User: MqsR is the toxin of a toxin-antitoxin system. How can a nanobody grip a site on it where prolines and leucines sit beside an arginine and an acidic loop, mixing greasy surface with groups that are costly to pull from water?

Target sequence: MAAFNGATQAQVEDILKKIVDCIHRGNDHFIFLAQRDKNEATLLELGFRAADVRRIVEEELTYEDYYRGSNPNGSSNVPPRLLNSDMWEFGKVVTGNETMEVYIKFSFIEDNDGPFTCCVSFHKPDRTITYPLKAS

Starting nanobody: EVQLVESGGGVVQPGGSLRLSCAASGFTIGSYIMYWYRQAAGIERELIASIRTNGKTAYVDSVKGRFTISRDNSENTMYLQMNSLRAEDTGLYYCAALRARYNPLQPDYWGQGTLVTVSS

A model of the two together, with the target as the first chain:
Amino acid sequence: MAAFNGATQAQVEDILKKIVDCIHRGNDHFIFLAQRDKNEATLLELGFRAADVRRIVEEELTYEDYYRGSNPNGSSNVPPRLLNSDMWEFGKVVTGNETMEVYIKFSFIEDNDGPFTCCVSFHKPDRTITYPLKAS
Amino acid sequence: EVQLVESGGGVVQPGGSLRLSCAASGFTIGSYIMYWYRQAAGIERELIASIRTNGKTAYVDSVKGRFTISRDNSENTMYLQMNSLRAEDTGLYYCAALRARYNPLQPDYWGQGTLVTVSS
């Protein structure tokens, strides 16, 4: 069945604020999986480093970039703290050495010690991204 | 010195049950996120379950509904109740621990593992 894509603007703005809070708290709260093959290839093509990914997330990502989420993550392909985290998916046209649409996926969880997130994906999409909250 | 010692592994028929234990020393498990991992022959360790400091549990889909992680803080011991066991559950089962403030790629401390064999 298709992943949930019915989050409201307020819900997406709330999750983006929490993800940015993770960036501001530092590497104990925000991880980017730069060494994943697709992420690494995309960073190379764009001429980006991990700091560029954090900058785009912090400064450029908005609710209009929302694609899908939240959706439960039942796999172990996340840092251990993030098991059964919520997955939030976005798309964004970014410009580095070239201009491309990238698929951006976060896992997110909040517990007694604060919010934690992992940017699991920052790479060319494998399928068409739709933008339910974008004004057409 | 931190130690994690697993026990309770053994041979069981498909559909059977086992209860694994992970006894911790050198730290208080209530202050840590505790994990179970497993490793089948020729495969990397995979995370299968966690229990957070507030008692909230999490599972991968392949074990959800069949396995239950729990802990007893007064005994400084974590458990894994495994029901409806299948041949693909065969492997070496490890407990692991992570300090609550960190988000690393791997837990800080590991046990040596206890072997579970599900034979048809």

Model: In general, it has to cover nonpolar surface while giving buried polar groups new partners. All structures and binding outcomes here are computed predictions, and none comes from an assay. Mutations are always in the nanobody, and each mutant is built on and compared with the current lead, initially your starting sequence.

User: Can I order Ala58→Gly + Ala100→Pro + Gln106→Asp without worrying about losing binding?

Model: No, predicted binding drops sharply. In the lead, Ala58 in CDR2 rests on target Leu83 and Asn84. In CDR3, the Ala100 backbone hydrogen-bonds to target Arg81, and Gln106 grazes target Pro80. Proline may distort that loop, but the mutant has no reliable bound structure, and no single mutation can be blamed.

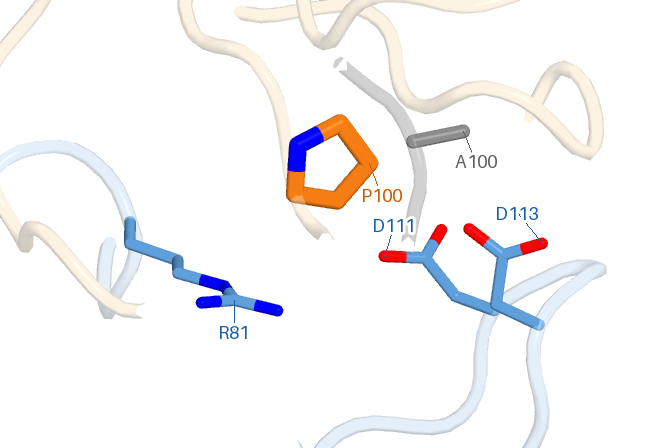
Ala100→Pro, with the old side chain gray, the new one orange, and target Arg81, Asp111 and Asp113 blue. Each close-up shows one of several predicted models, with close polar atoms joined by dashes; the discussion ignores those that don't recur across predictions.

User: Is Ala58→Tyr + Asn103→Ile + Gln106→Ile something I'd regret ordering?

Model: Probably; modelled binding gets much worse. Asn103 in CDR3 hydrogen-bonds to the backbone of target Asp28 and Thr117 and lies against target Ile31, Arg81 and Phe116. Isoleucine lacks its polar amide, and tyrosine may crowd position 58, though the mutant's placement is too uncertain to tell.

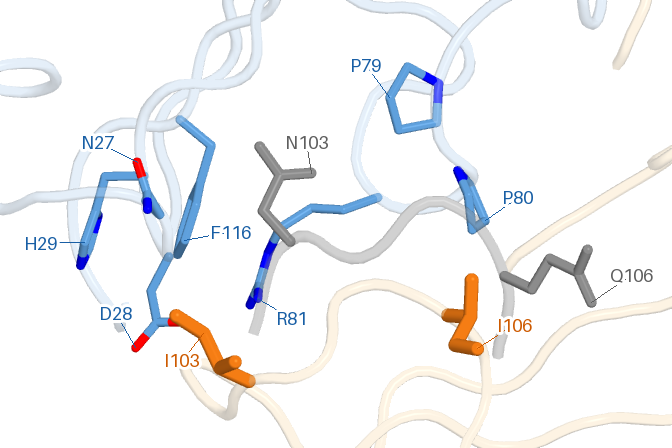
Asn103→Ile + Gln106→Ile overlaid on the lead's pose, near target Asp28, Pro80, Arg81 and Phe116.

User: Judge Arg52→Gly + Asn103→His: does binding drop?

Model: Yes, a steep drop is predicted. Arg52 in CDR2 forms a salt bridge with target Asp111 and bonds to the backbone of target Arg81, despite their like charges. Glycine removes that side chain, while histidine puts a ring in Asn103's place. Either could matter, and no dependable complex emerges.

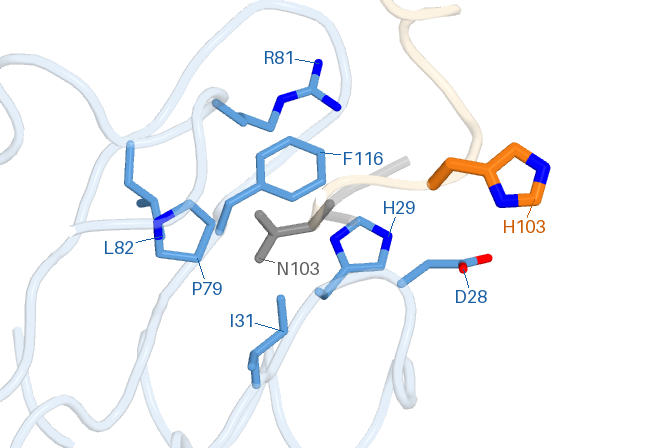
Asn103→His overlaid on the lead's pose, near target Asp28, Ile31, Arg81 and Phe116.

User: Is Ala100→Val + Gln106→Tyr worth pursuing?

Model: Yes, it is predicted to bind better and becomes the current lead. Val100 trades a backbone hydrogen bond for packing against target Arg81 and Asp113. Tyr106 covers target Pro79 and Pro80, plausibly because aromatic faces suit proline rings. CDR2 also shifts: Arg52 leaves target Arg81 and loses its salt bridge, settling against target Ile109, while Thr53 gains hydrogen bonds to target Asp111. The two mutations' contributions can't be separated.

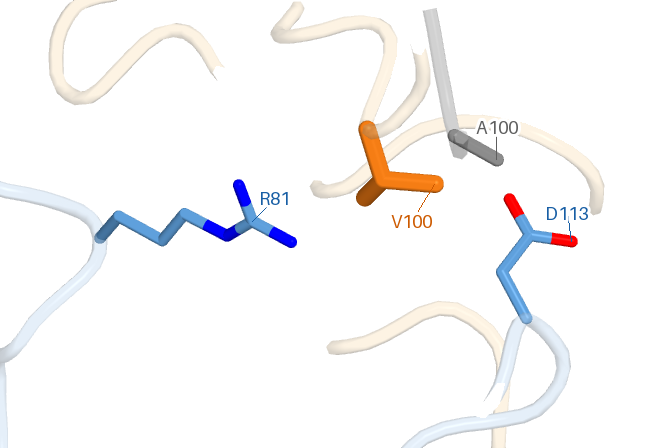
Ala100→Val beside target Arg81 and Asp113.

User: Estimate whether Asn54→Asp + Tyr102→Phe improves, impairs or maintains binding.

Model: It is expected to impair it. Asn54 in CDR2 hydrogen-bonds with target Glu110 and Asp111. Aspartate instead leans on target Asn112, and neighbouring Thr53 loses its bonds to target Asp111, suggesting repulsion from the acidic loop. Position 102 in CDR3 makes no lasting contact with either ring.

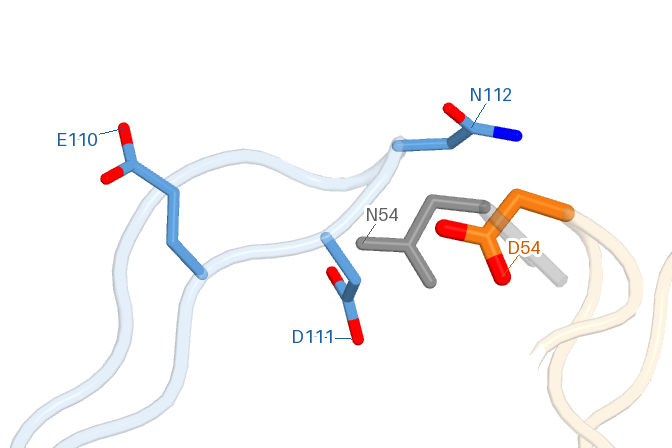
Asn54→Asp beside target Glu110, Asp111 and Asn112.

User: Up, down or flat: binding after Ile33→Leu + Arg52→Lys?

Model: Far down, in the prediction. Ile33 in CDR1 only brushes target Arg81 and Asp111, while Arg52 bonds to the backbone of target Asn84 and contacts target Ile109. Lysine keeps the charge but lacks arginine's flat, branched hydrogen-bonding group. That may matter, though the mutant can't be placed reliably and leucine may contribute.

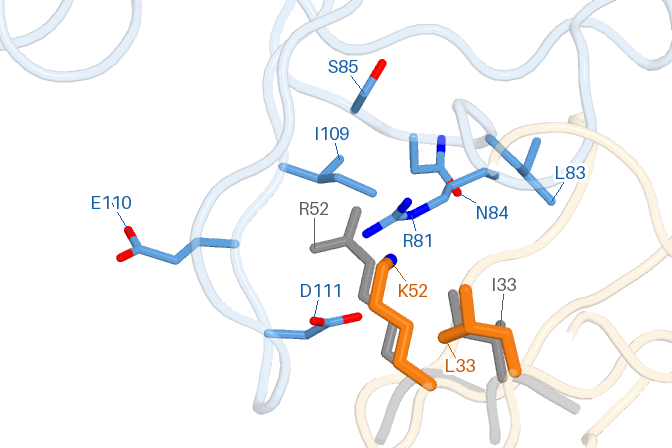
Ile33→Leu + Arg52→Lys near target Arg81, Asn84, Ile109 and Asp111.

User: Can I safely order Asn54→Asp + Pro104→Ala + Tyr106→Asn?

Model: No, binding is expected to fall. Asp54 still touches target Asp111, but both it and Thr53 lose their hydrogen bonds there. Ala104 in CDR3 keeps proline's backbone bond to target Arg81, while the smaller Asn106 covers target Pro80 but no longer Pro79. A new contact between Tyr102 and target Asp28 apparently doesn't compensate.

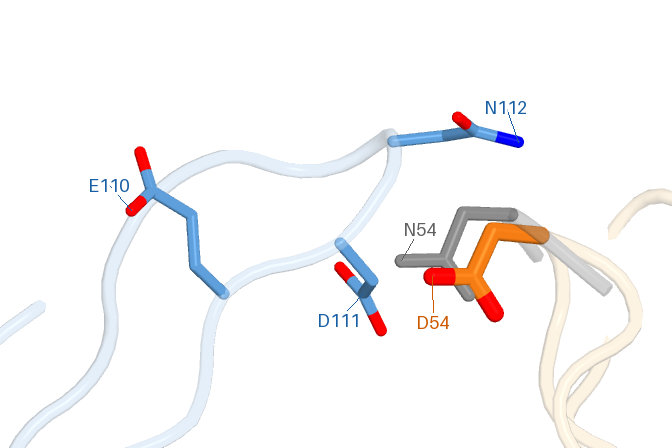
Asn54→Asp with target Glu110, Asp111 and Asn112.

User: Would I regret ordering Tyr35→Trp + Tyr106→Leu?

Model: Probably; computed binding is much weaker. Tyr35 in CDR1 sits on target Pro80 and hydrogen-bonds to the backbone there and at target Arg81. Tryptophan is bulkier and lacks the hydroxyl, while Leu106 takes an aromatic face off the target's prolines. Both are plausible causes, with no trustworthy structure to distinguish them.

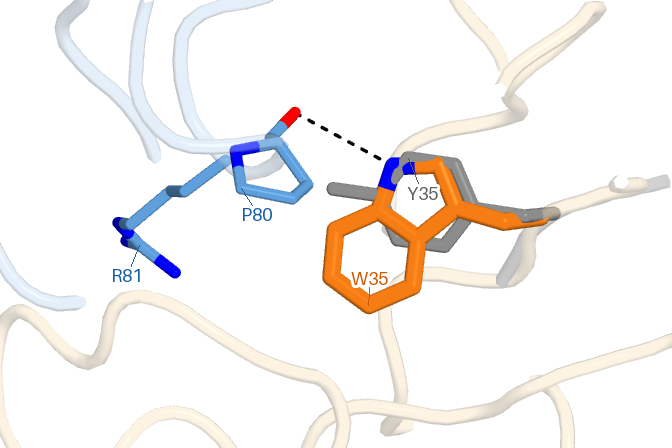
Tyr35→Trp beside target Pro80 and Arg81.

User: Judge Tyr59→Ala + Tyr106→Arg: does binding drop?

Model: Yes, predicted binding falls a long way. Tyr59 in CDR2 only skims target Leu83, whereas Tyr106 lies across target Pro79 and Pro80. Arginine would bring charge to that nonpolar patch, and alanine might leave CDR2 less supported. The mutant's own contacts are unresolved.

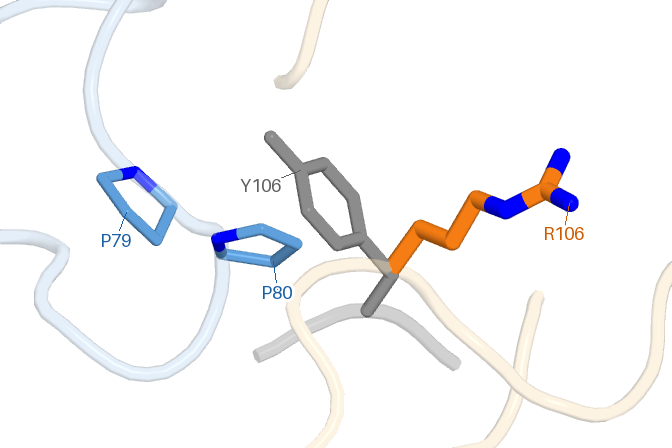
Tyr106→Arg beside target Pro79 and Pro80.

User: Is Asn103→Asp + Leu105→Tyr worth pursuing?

Model: No, it is modelled to bind far worse. Asn103 has no stable contact in this lead, but Leu105 in CDR3 nestles among target Pro79, Leu82 and Phe116, pairing backbones with target Arg81. Tyrosine may be too large for that hydrophobic spot, and aspartate adds charge nearby. No convincing complex is available to check this.

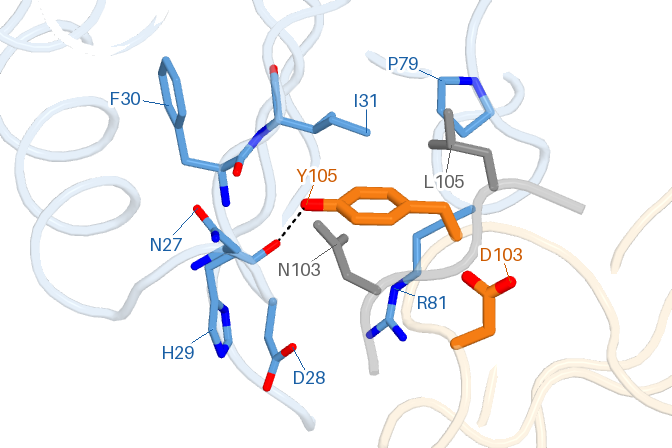
Asn103→Asp + Leu105→Tyr near target Asp28, Ile31, Pro79 and Arg81.

User: Estimate the effect of Arg52→Asn + Val100→Ile + Tyr106→Phe.

Model: It is predicted to impair binding. The shorter Asn52 loses the bond to target Asn84 and scarcely reaches target Ile109, while Thr53 and Asn54 lose bonds to target Asp111. Ile100 meets target Arg81 and Asp113 more loosely than valine. Phe106 still covers both target prolines, so the trouble probably lies with the other mutations.

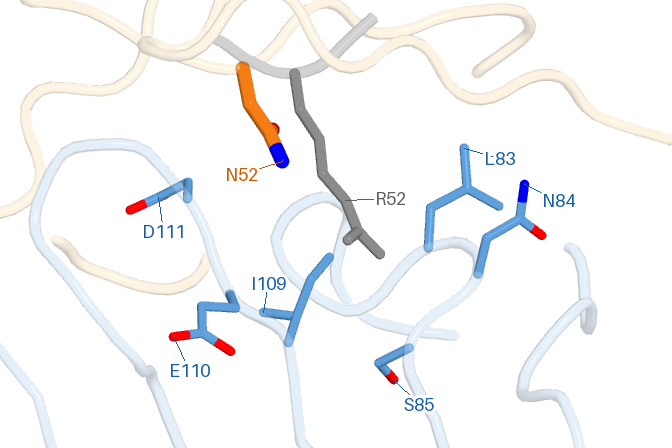
Arg52→Asn near target Asn84, Ile109 and Asp111.

User: Up, down or flat after Asn54→Asp + Tyr102→Ile?

Model: Down, as modelled. Asp54 gives up asparagine's hydrogen bonds and hardly meets the acidic loop, and Thr53 again loses its bonds to target Asp111. Tyr35 also loses its bond to target Pro80, although Tyr59 gains one to target Asn84. Position 102 stays unengaged, so charge repulsion again seems likely.

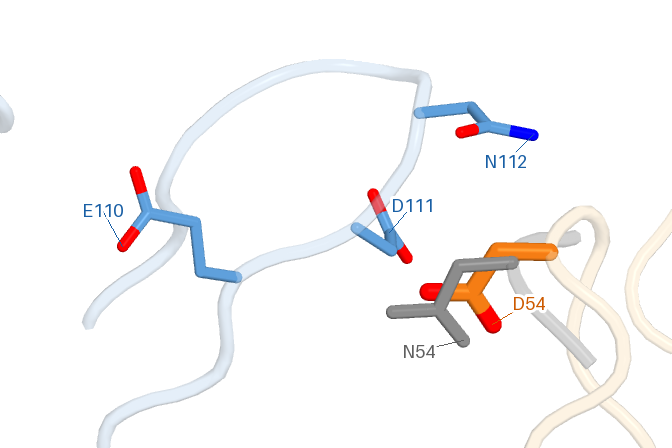
Asn54→Asp near target Glu110, Asp111 and Asn112.

User: Can I order Thr53→Asn + Pro104→Asp + Leu105→Ile without risking binding?

Model: No, a large loss is expected. Thr53 hydrogen-bonds with target Asp111 and Asn112, while the backbones of Pro104 and Leu105 hold target Arg81. Altering threonine's reach, freeing the proline backbone and moving leucine's branch could disturb both regions, but the mutant finds no clear binding position.

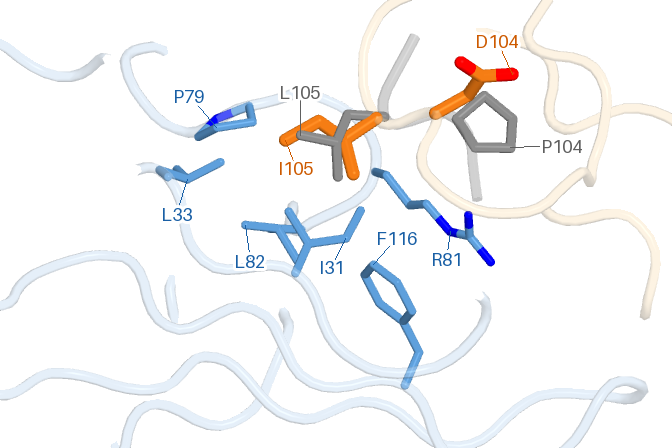
Pro104→Asp + Leu105→Ile near target Ile31, Arg81, Leu82 and Phe116.

User: Is Asn54→Asp + Ala58→Gly + Tyr102→Ile something I'd regret?

Model: No, predicted binding improves, and all three mutations enter the current lead. Asp54 and Thr53 still lose their bonds to target Asp111, and Ile102 makes no steady contact. The only difference from the weaker Asn54→Asp + Tyr102→Ile mutant is Gly58, so it earns the credit in this background. It touches target Leu83 and Asn84 less than alanine does, but the Thr57 backbone now bonds to target Asn84. Glycine's small size or flexibility may allow that approach.

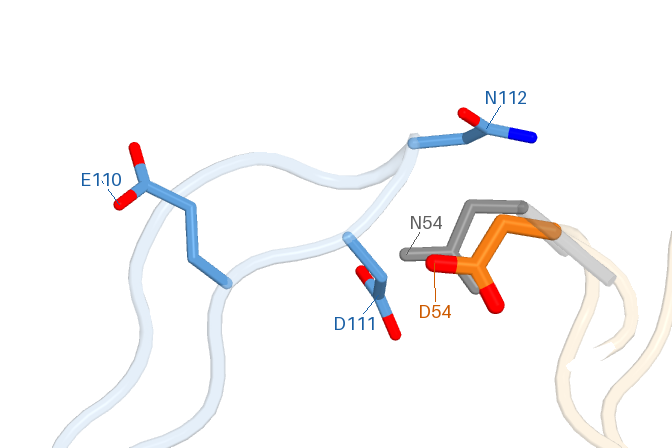
Asn54→Asp alongside target Glu110, Asp111 and Asn112.

User: Judge Ser50→Asn + Thr53→Asp + Leu98→Val: does binding drop?

Model: Yes, computed binding drops heavily. Ser50 in CDR2 grazes target Leu83, Thr53 now brushes target Asp111 through Asp113, and Leu98 in CDR3 supports target Arg81. Asp53 would face like charges, valine may fall short, and asparagine may crowd. Without a credible pose, these remain guesses.

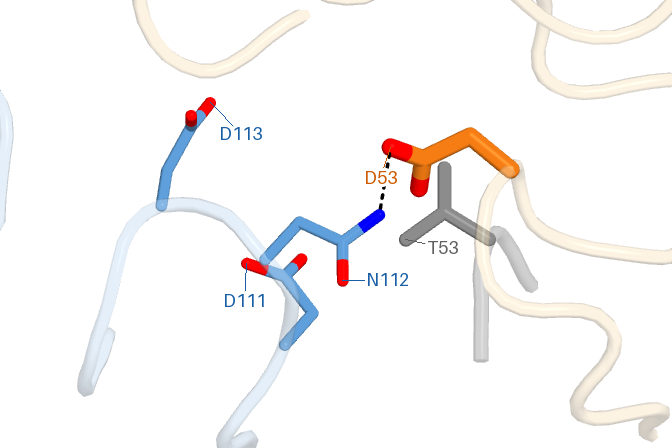
Thr53→Asp beside target Asp111, Asn112 and Asp113.

User: Is Asp54→Asn + Tyr59→Ile worth pursuing?

Model: Yes, it is expected to bind better and becomes the current lead. Restored Asn54 regains its bonds to target Glu110 and Asp111. Thr53 bonds to that aspartate again and Arg52 rests against it, though Val100 loses its packing with target Asp113. Position 59 only skims target Gly74 and Leu83 either way, so removing the negative charge is the likelier cause, although it isn't tested alone.

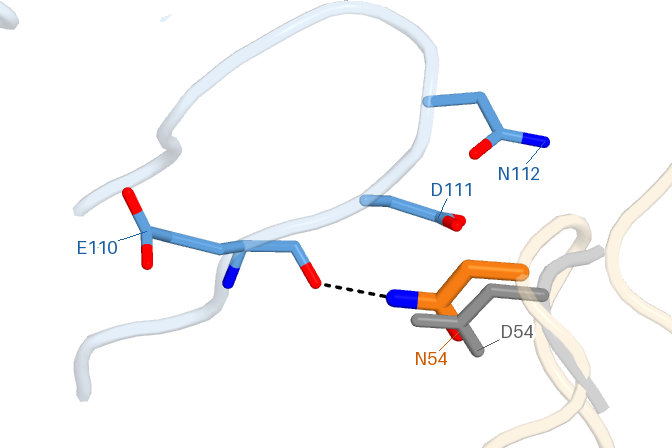
Asp54→Asn beside target Glu110, Asp111 and Asn112.

User: Estimate what Arg52→Tyr + Asn54→Arg + Pro104→Gln does to binding.

Model: It is predicted to impair it greatly. Tyr52 bonds to the target backbone at Arg81 and Leu83 instead of Asn84. Arg54 holds target Asp111 but loses Glu110, Gln104 loses proline's packing against target Ile31, and Tyr35 loses its bond to target Pro80. Yet Lys56 and Val100 gain contacts, so the contacts don't fully explain so large a fall.

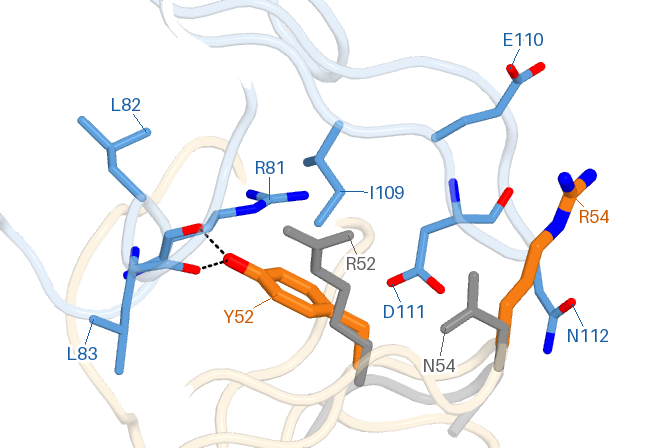
Arg52→Tyr + Asn54→Arg near target Arg81, Leu83, Ile109 and Asp111.

User: Which design ranks highest overall?

Model: The current lead, with a confidently modelled interface and far better predicted binding than the start. It carries Ala58→Gly + Tyr59→Ile + Ala100→Val + Tyr102→Ile + Gln106→Tyr.

Its sequence: EVQLVESGGGVVQPGGSLRLSCAASGFTIGSYIMYWYRQAAGIERELIASIRTNGKTGIVDSVKGRFTISRDNSENTMYLQMNSLRAEDTGLYYCAALRVRINPLYPDYWGQGTLVTVSS

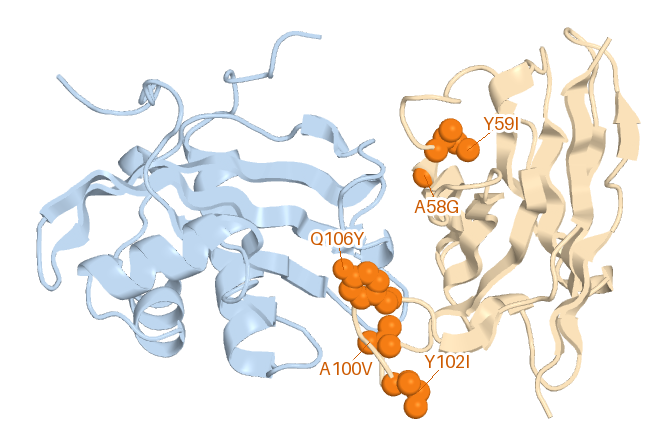
The whole final complex, with the target pale blue, the nanobody pale orange, and side chains that differ from the start as orange spheres.

User: What does this target want from a binder?

Model: The predictions favor nonpolar cover and backbone hydrogen bonds around target Pro79 through Leu83. On the nanobody, that means an aromatic ring at 106, leucine at 105 reaching target Ile31 and Phe116, and Tyr35 and Pro104 bonding to target Arg81. Ile33, Leu98 and Pro107 add packing, while framework Leu47, Val60 and Asp61 extend the interface.

In CDR2, they favor a long arginine at 52 spanning target Asn84, Ile109 and Asp111, with neutral, polar Thr53 and Asn54 facing the acidic loop. Glycine at 58 appears to let the neighbouring backbone reach target Asn84. The isoleucines at 59 and 102 have no demonstrated benefit of their own.

They disfavor negative charge at 53 or 54, replacing Arg52, larger rings at 35 or 105, and nonaromatic residues at 106. Those warnings come from mutants with several changes, so each is an inference about the individual position.